Engineer: The target is WfgD, a UDP-Glc:alpha-D-GlcNAc-diphosphoundecaprenol beta-1,3-glucosyltransferase from Actinomycetota. The site is a largely helical surface with hydrophobic and basic side chains.

The target sequence is: MNPSPTVSICVPAFNAERTIDASIASALEQSFGDFECLIVDNASTDKTVDRVLAIEDPRVRLLRNPSNCGPIANHNRCIAHARGTLIQFLHSDDRLLPDCLERLVPAFSDHRVGLAFARRRLESSDPTLKEAIGTLHTPLEPLDHVNDGKAIVRRYVERGSRGNWIGEPTSVMIRRSALQLVGGFDARQKSYSDMELWLRILSRFDAAWVDAELSVRVQHEDTLTAHYEDTDEAWLDRLWILTGLAHDRNLDRRTRFKAWQQWTVAVLKKIVRSQQAARGMRRPRIEQLIQHVRQSLIWDATRPTAQLSS

The starting 64-residue minibinder is: MEEVYDKLVEANVTPEEFINALIDYALEYVDNGGASDEDYDEFIKYTDKMFERYSEWFIKKLDE

Predicted starting complex, target first:
């Protein structure tokens, strides 16, 4: 295939022998046909690679990492090796519904659009998980077909800068040139690398919304934890998001001010509450935290975001 | 307390220096054994009040 495809369907994979066939099949069965399906295998030790090699479709391309570099770096290798104008992630245990690409691709004829997102169908044996997850998009309603990206970011900050309002990578199509501009996923994120990237894209590009279920996400009972928002991981993820928002000169001054205010309050709360807990044994942990906090104040405009190459 | 923040603004410090001063104050507060739950709530309300009081100054500095 000499001309670049319109879409790279990117499948980061690790030890996915039980699900990878169904995931790739859902990509190959798309009604829109101008794509490559790029699988990046993260040094699987099971039959994942064998199953991919058995597929006889010229649109399938396999890249194998020499060692497991972690999930975030593996997503960034997908971006670095994608040839398409557009990137559609497909997790190796998710599926795309048949009209996913057909419905998302047209949104990018508008050059302002940097990402397009849609509903996902949730599959779980536990109906409690389906109810608890609900819909991600409520804070954005009402949604138009094309939405001002900076307005989304402004609303996100106004509402306290929490949560993923857009979706997981399988439910989002991305303009590759937007990723070349902002960089890939940030490995400092533990659980919010997706929303952190969406915010960076939305500070420069608009978001297209397609009001249809276009992908299937299988929920495992471990994918939701009660009180995640109260964990140190959630606190740190949010702190990095706020740091980026506060320094992003594409955002209006009021939004950056609010991000700095939220950043400062989050830090001061953490210091004071850690004193209440530290009567036992936590003083060195507080000092390490403060070192990280002071380093984030020396924020470099060139983020240590993904190296999009090998 | 307000007098310290007025002095920082008068000294034309950067937003980062302003924030570092707040962090240093919180660390001294912790080291001096403060922070009942009621003191904590008042400390946070005071922080928000100071950001609003100096918001026009802070926003102007973000353009520099």
């Amino acid at each position: 295939m000499n001309p670049s495809p319109t879409v790279s369907i990117c499948v980061p994979a690790f030890n996915a022998e039980r699900t990878i066939d169904a995931s790739i099949a859902s990509a190959l069965e798309q009604s829109f046909g101008d794509f490559e399906c790029l699988i990046v295998d993260n040094a699987s030790t099971d039959k994942t690679v064998d199953r991919v090699l058995a597929i006889e479709d010229p649109r399938v391309r396999l890249l194998r990492n020499p060692s497991n570099c972690g999930p975030i770096a593996n997503h960034n290798r997908c971006i670095a090796h994608a040839r398409g104008t557009l990137i559609q992630f497909l997790h190796s245990d998710d599926r795309l519904l048949p009209d996913c690409l057909e419905r998302l691709v047209p949104a990018f004829s508008d050059h302002r659009v940097g990402l397009a997102f849609a509903r996902r169908r949730l599959e779980s044996s536990d109906p409690t998980l389906k109810e608890a997850i609900g819909t991600l998009h409520t804070p954005l309603e009402p949604l138009d077909h094309v939405n001002d990206g900076k307005a989304i970011v402004r609303r996100y900050v106004e509402r306290g800068s929490r949560g993923n309002w857009i979706g997981e990578p399988t439910s989002v199509m991305i303009r590759r040139s937007a990723l070349q501009l902002v960089g890939g996923f940030d490995a400092r994120q533990k659980s919010y690398s997706d929303m952190e990237l969406w915010l960076r894209i939305l500070s420069r590009f608009d978001a297209a919304w397609v009001d249809a279920e276009l992908s299937v996400r299988v929920q495992h009972e471990d994918t939701l934890t009660a009180h995640y928002e109260d964990t140190d991981e959630a606190w740190l993820d949010r702190l990095w998001i706020l740091t980026g928002l506060a320094h992003d000169r594409n955002l209006d001054r009021r939004t950056r001010f609010k991000a700095w205010q939220q950043w400062t309050v989050a830090v001061l709360k953490k210091i004071v509450r850690s004193q209440q807990a530290a009567r036992g044994m936590r003083r060195p942990r507080i000092e390490q935290l403060i070192q990280h906090v002071r380093q984030s104040l020396i924020w470099d405009a060139t983020r240590p975001t993904a190296q999009l190459s090998s | 307390m307000e007098e310290v923040y007025d002095k920082l603004v008068e000294a034309n410090v950067t937003p980062e220096e302003f924030i570092n001063a707040l962090i240093d104050y919180a660390l001294e507060y912790v080291d001096n054994g403060g922070a009942s739950d009621e003191d904590y709530d008042e400390f946070i309300k005071y922080t928000d009040k100071m950001f609003e009081r100096y918001s026009e100054w802070f926003i102007k500095k973000l353009d520099e």

Analyst: Every effect comes from comparing modelled interfaces, so structures and outcomes alike are computed, not measured. The binder engages mainly through helices 2 and 3 and its tail. Each step makes swaps in the template, meaning the best binder so far. Residues are the binder's unless introduced as the target's.

Engineer: What does p.Ala26Ile + p.Val30Leu + p.Asp37Ser + p.Glu52Ala do?

Analyst: In helix 2, Ala26 and Val30 meet target Ile271, with Val30 also reaching target Val272 and Gln275. In helix 3, Asp37 hydrogen-bonds to target Gln276, while Glu52 only grazes the surface. Computed binding goes down sharply, and no reliable complex emerges. The larger helix 2 side chains may crowd a close fit.

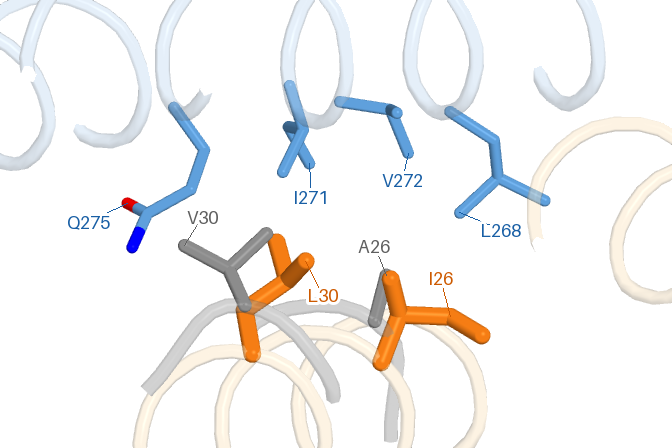
Swaps p.Val30Leu + p.Ala26Ile, with old side chains gray, new ones orange, and target Leu268, Ile271, Val272 and Gln275 blue. In every panel, a dashed line is a polar contact in that particular model; the text goes by what most predictions agree on, which may be fewer bonds.

Engineer: And p.Phe43Gln + p.Phe58Leu + p.Leu62Val?

Analyst: In helix 3, Phe43 rests on target Leu268 and Val272. Phe58 and the tail's Leu62 cover target Phe257 and Trp260. Predicted binding is much weaker, and the binder's placement becomes uncertain. Each swap removes hydrophobic surface, which probably matters against these nonpolar residues.

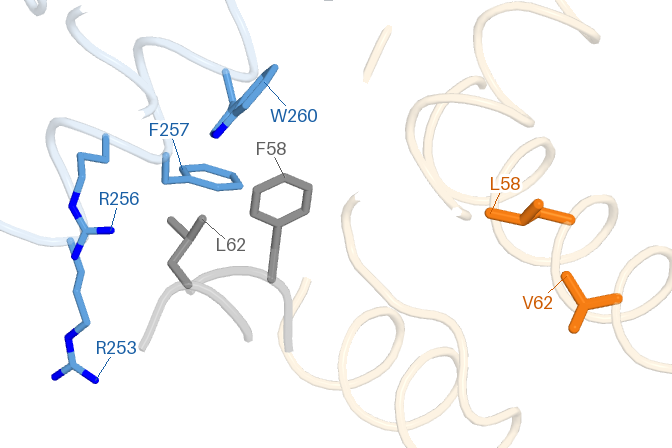
Swaps p.Leu62Val + p.Phe58Leu, overlaid on the template's pose, beside target Arg253, Arg256, Phe257 and Trp260.

Engineer: What about p.Ala11Leu + p.Val13Ala + p.Ser55Glu?

Analyst: Ala11 in helix 1 and Val13 in the following loop make no lasting target contact. Ser55, in helix 3, touches target Phe257. This step is predicted to improve binding and becomes the template. Glu55 keeps that contact and adds a salt bridge to target Arg254, while Asp37 gains one to target Arg273. Charge pairing is a plausible cause, though no swap is isolated.

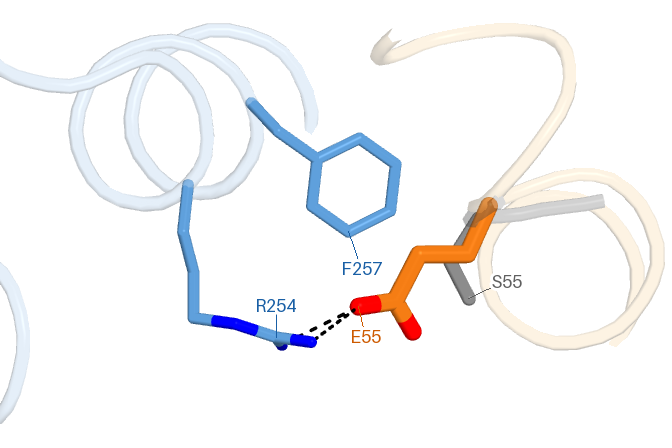
Swap p.Ser55Glu with target Arg254 and Phe257.

Engineer: How does p.Tyr40Glu fare?

Analyst: Tyr40, in helix 3, lies against target Lys269, Val272 and Arg273, hydrogen-bonding to the arginine. Computed binding goes up, so Glu40 joins the template. It gives up target Val272 but forms a salt bridge to target Arg273, as Asp37 loses its own. Ser36 gains a backbone hydrogen bond to target Gln276. An acid seems to suit this basic patch in the present template.

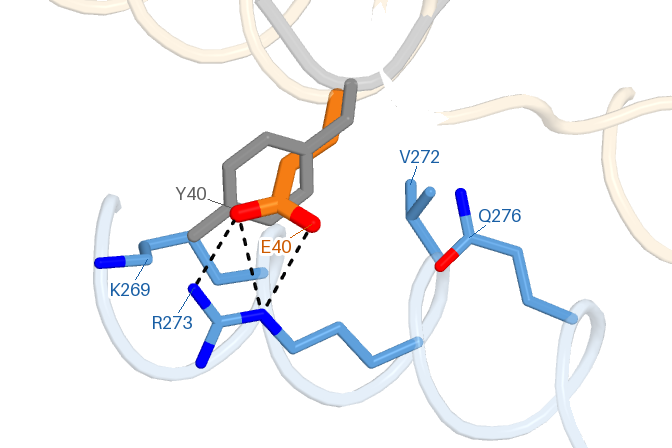
Swap p.Tyr40Glu among target Lys269, Val272, Arg273 and Gln276.

Engineer: What happens with p.Glu40Lys + p.Phe51Trp + p.Glu55Gln?

Analyst: The glutamates pair with target Arg273 and Arg254, and Phe51 in helix 3 nestles among target Phe257, Trp260, Gln261 and Thr264. Predicted binding is far weaker. Both salt bridges vanish, Lys40 meets target Val272 and Gln276 instead, and Trp51 misses target Thr264. Lost charge pairing probably contributes, and the larger ring may too.

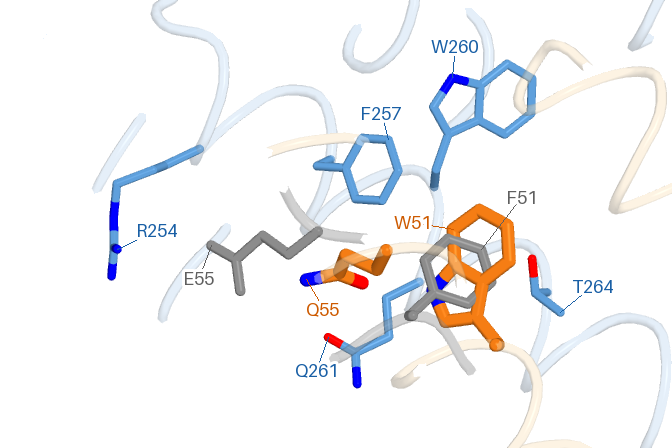
Swaps p.Phe51Trp + p.Glu55Gln with target Arg254, Phe257, Trp260, Gln261 and Thr264.

Engineer: And p.Met50Leu?

Analyst: Met50 sits in helix 3 without a persistent target contact. Computed binding is essentially unchanged, and the template keeps methionine. Leu50 finds no partner either, which likely explains why this conservative swap matters little.

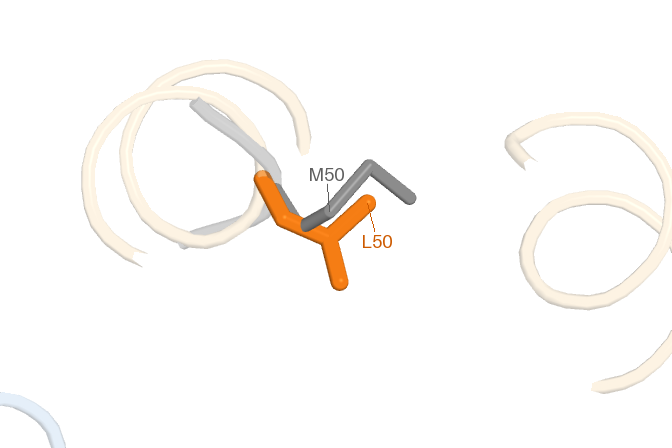
Swap p.Met50Leu, with no target residue near enough to draw.

Engineer: What follows from p.Asn12Asp + p.Glu40Tyr + p.Arg53Lys?

Analyst: Loop residue Asn12 and helix 3's Arg53 have no regular target partner, whereas Glu40 pairs with target Arg273. The step is predicted to impair binding. Tyr40 offers that arginine a hydrogen bond in place of the salt bridge, and Ser36 loses target Gln276. Undoing the earlier gain at position 40 is the likeliest explanation.

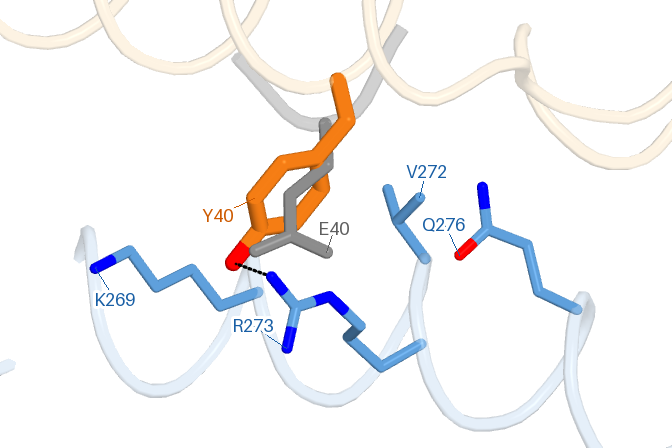
Swap p.Glu40Tyr beside target Lys269, Val272, Arg273 and Gln276.

Engineer: How about p.Ile23Ala + p.Asp24Glu + p.Ser36Asn?

Analyst: In helix 2, Ile23 contacts target Trp263 and Val267, and Asp24 forms a salt bridge with target Arg294. Loop residue Ser36 has its backbone bond to target Gln276. Computed binding drops steeply, leaving no dependable pose. Alanine may leave a hydrophobic gap, and the longer acid may misalign the bridge.

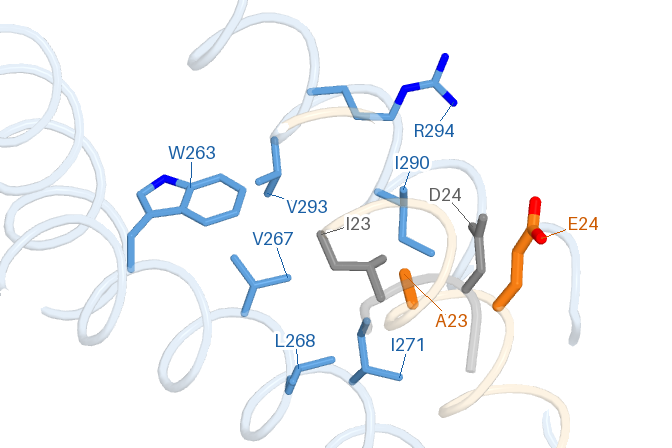
Swaps p.Ile23Ala + p.Asp24Glu with target Trp263, Val267, Leu268, Ile271, Ile290, Val293 and Arg294.

Engineer: What does p.Gly33Arg + p.Thr47Val + p.Glu55Trp give?

Analyst: Gly33, in a loop, has no stable target contact. Thr47 in helix 3 touches target Thr264, Val265 and Leu268, and Glu55 bridges to target Arg254. Predicted binding is much weaker, with no trustworthy contacts to inspect. Removing an acid while adding arginine plausibly works against this basic site.

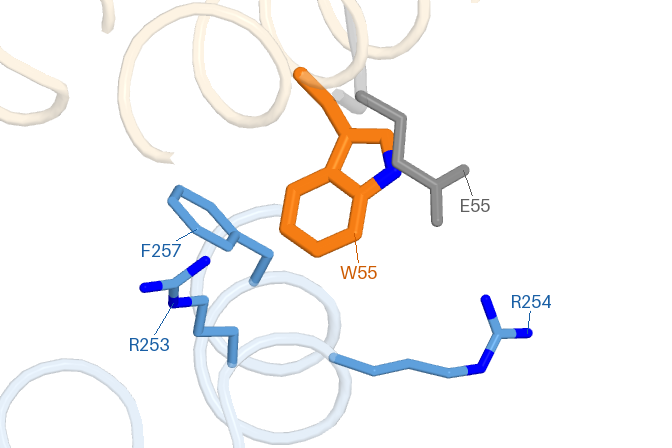
Swap p.Glu55Trp near target Arg253, Arg254 and Phe257.

Engineer: And p.Ile19Glu + p.Glu40Lys + p.Leu62Phe?

Analyst: Ile19, in helix 2, lies on target Trp260, Trp263 and Leu297. Glu40 pairs with target Arg273, and Leu62 meets target Arg253, Arg256 and Phe257. Computed binding goes far down, and the binder shifts. Glu19 hydrogen-bonds to target Trp260, which Phe62 also touches, while Lys40 contacts only target Val272. A charge in a hydrophobic patch and the lost salt bridge are both likely costs.

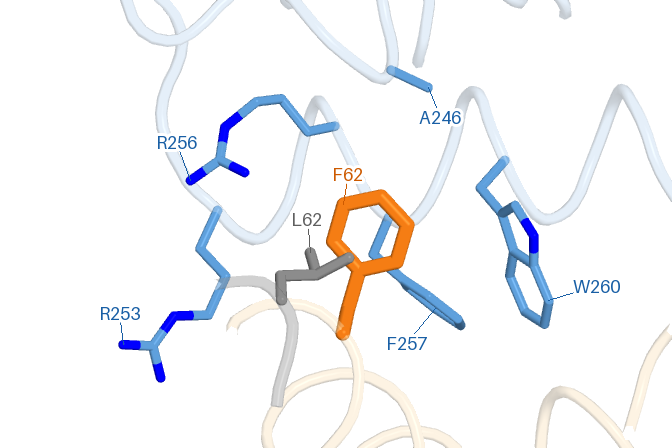
Swap p.Leu62Phe with target Ala246, Arg253, Arg256, Phe257 and Trp260.

Engineer: What about p.Thr47Leu?

Analyst: Thr47 sits mid-interface against target Thr264, Val265 and Leu268. This swap is predicted to impair binding severely, and the binder has no well-defined position. Leucine suits nonpolar neighbors chemically, so the trouble may be fitting its bulk within this particular template.

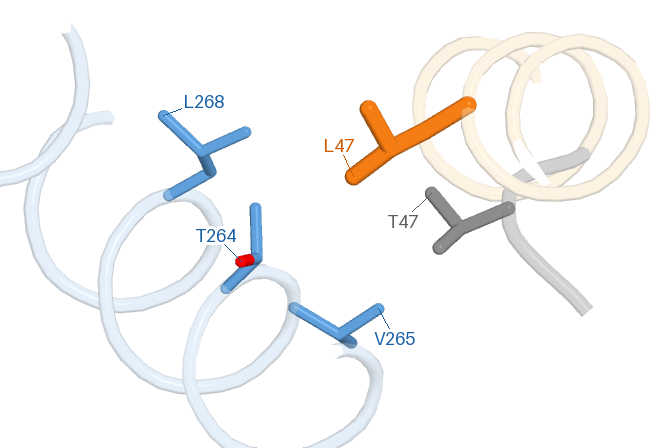
Swap p.Thr47Leu beside target Thr264, Val265 and Leu268.

Engineer: How does p.Ile44Val + p.Thr47Asp + p.Glu55Ser + p.Phe58Leu turn out?

Analyst: All lie along helix 3. Ile44 touches target Val265 and Lys269, Thr47 occupies that central patch, Glu55 pairs with target Arg254, and Phe58 covers target Phe257 and Trp260. Predicted binding is far weaker, and the pose moves. Asp47 forms a salt bridge to target Lys269, but Val44 merely brushes the target, Ser55 and Leu58 disengage, and Ile19 leaves the target tryptophans. The new bridge apparently cannot replace so much packing.

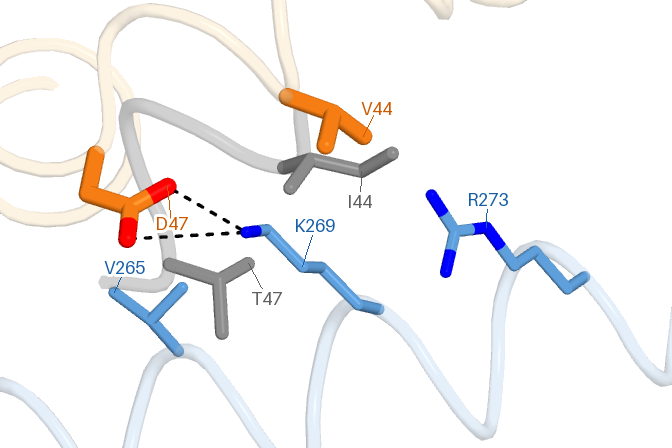
Swaps p.Thr47Asp + p.Ile44Val, with the old binder overlaid on the new pose, near target Val265, Lys269 and Arg273.

Engineer: What comes of p.Ser36Ala + p.Phe43Ile + p.Asp48Gly + p.Phe51Asp?

Analyst: Ser36 bonds to target Gln276, Phe43 touches target Val272, Asp48 in helix 3 hydrogen-bonds to target Gln261, and Phe51 adjoins target Phe257 and Trp260. Computed binding falls a long way, with no credible arrangement. Glycine may loosen the helix, and aspartate is probably a poor substitute for a ring beside aromatics.

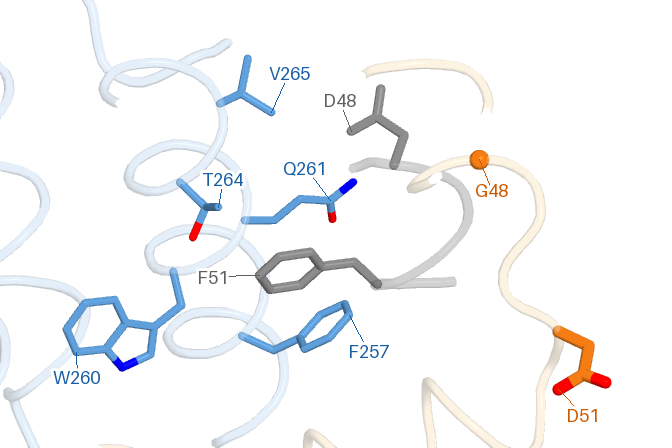
Swaps p.Phe51Asp + p.Asp48Gly, overlaid on the template's pose, with target Phe257, Trp260, Gln261, Thr264 and Val265.

Engineer: And p.Leu22His + p.Leu27Pro + p.Asp37Gln + p.Glu55Phe?

Analyst: In helix 2, Leu22 meets target Thr264, and Leu27 meets target Ile271 and Ile290. Asp37 bonds to target Gln276, and Glu55 to target Arg254. The step is predicted to impair binding greatly, leaving the pose unresolved. Proline may disrupt helix 2, and phenylalanine cannot keep a salt bridge.

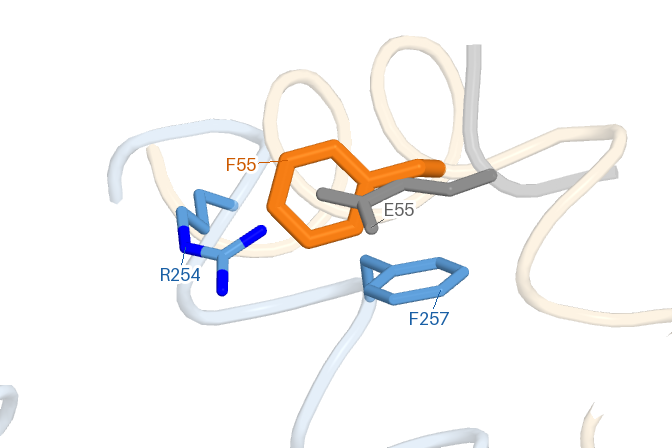
Swap p.Glu55Phe, overlaid on the template's pose, beside target Arg254 and Phe257.

Engineer: What does p.Gly33Leu + p.Glu40Asp + p.Asp48Tyr + p.Glu55Met do?

Analyst: Gly33 has no regular partner, while the acids engage target Arg273, Gln261 and Arg254, respectively. Predicted binding is much weaker, and the new contacts are uncertain. Losing acids at 48 and 55 and shortening the one at 40 may undo the polar pairing along helix 3.

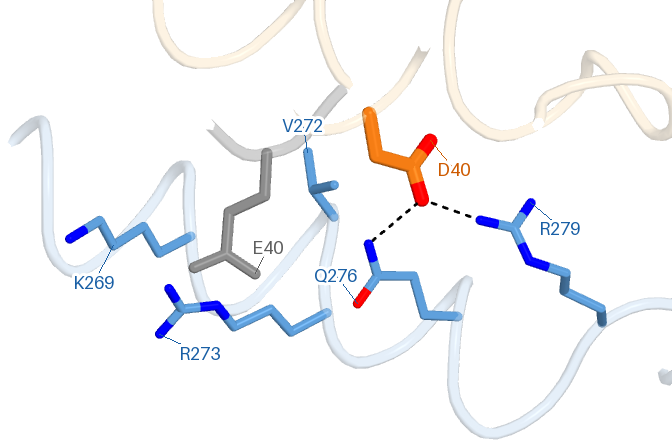
Swap p.Glu40Asp with target Lys269, Val272, Arg273, Gln276 and Arg279.

Engineer: How about p.Leu27Val + p.Phe51Leu + p.Asp63Thr?

Analyst: Leu27 rests on target Ile271 and Ile290, and Phe51 on the patch around target Phe257. In the tail, Asp63 forms salt bridges with target Arg249, Arg253 and Arg256. Computed binding goes down heavily, without a convincing complex. Smaller hydrophobic side chains and an unpaired arginine cluster could each contribute.

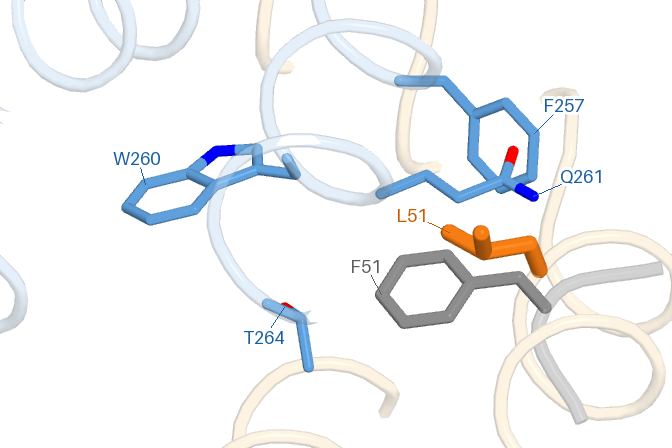
Swap p.Phe51Leu, overlaid on the template's pose, among target Phe257, Trp260, Gln261 and Thr264.

Engineer: And p.Leu8Ala + p.Glu40Tyr + p.Thr47Leu + p.Tyr54Ala?

Analyst: Leu8 in helix 1 and Tyr54 in helix 3 make no sustained target contact. Glu40 pairs with target Arg273, and Thr47 touches target Thr264, Val265 and Leu268. Predicted binding is stronger, making this the template. Tyr40 lies across target Lys269, Val272 and Arg273, and Leu47 meets target Val265 and Leu268. Asp37 regains its bridge to target Arg273 and Gly34 adds a backbone bond to target Gln276, though Asp48 loses target Gln261.

Leu47 alone fares badly, and Tyr40 alone trails glutamate, so context matters. The alanines may let the helices settle around Leu47, but the contacts do not establish that.

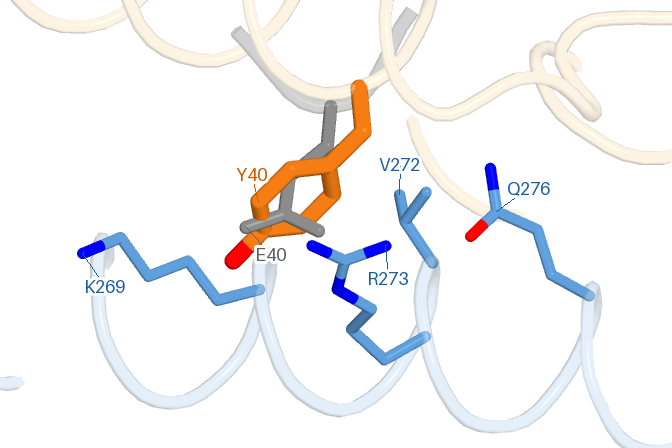
Swap p.Glu40Tyr with target Lys269, Val272, Arg273 and Gln276.

Engineer: Which design is best overall?

Analyst: This last template, whose predicted binding is far stronger than the start's, with a confidently modelled interface. It carries p.Leu8Ala + p.Ala11Leu + p.Val13Ala + p.Thr47Leu + p.Tyr54Ala + p.Ser55Glu, with position 40 back at tyrosine.

Its sequence is: MEEVYDKAVELNATPEEFINALIDYALEYVDNGGASDEDYDEFIKYLDKMFERAEEWFIKKLDE

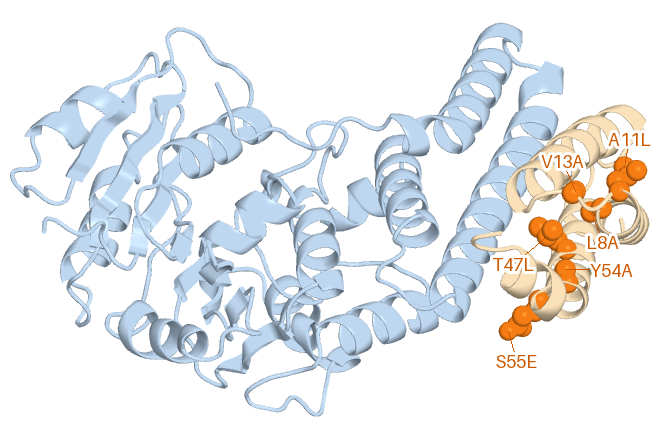
The final complex, with the target pale blue, the binder pale orange, and side chains that differ from the start as orange spheres.

Engineer: What does this target want from a binder?

Analyst: The predictions favor a hydrophobic face edged with acids. On helix 2, aliphatic Ile19, Ile23 and Leu27 cover target Trp260, Trp263, Val267 and Ile271. On helix 3 and the tail, Phe43 covers target Leu268 and Val272, while Phe51, Phe58 and Leu62 surround target Phe257. Acids at 24, 37, 55 and 63 meet target Arg294, Arg273, Arg254 and the cluster around Arg253, respectively. The loop at 34 to 36 holds target Gln276 through backbone bonds.

Positions 40 and 47 depend on their surroundings: glutamate and threonine are favored with Leu8 and Tyr54 present, while tyrosine and leucine appear in the best design alongside alanines there. The predictions discourage lysine at 40, losing the acid at 55, charges at 19, 47 or 51, smaller hydrophobic anchors, and helix-breaking residues. Those warnings come from combined swaps, so each is tentative on its own.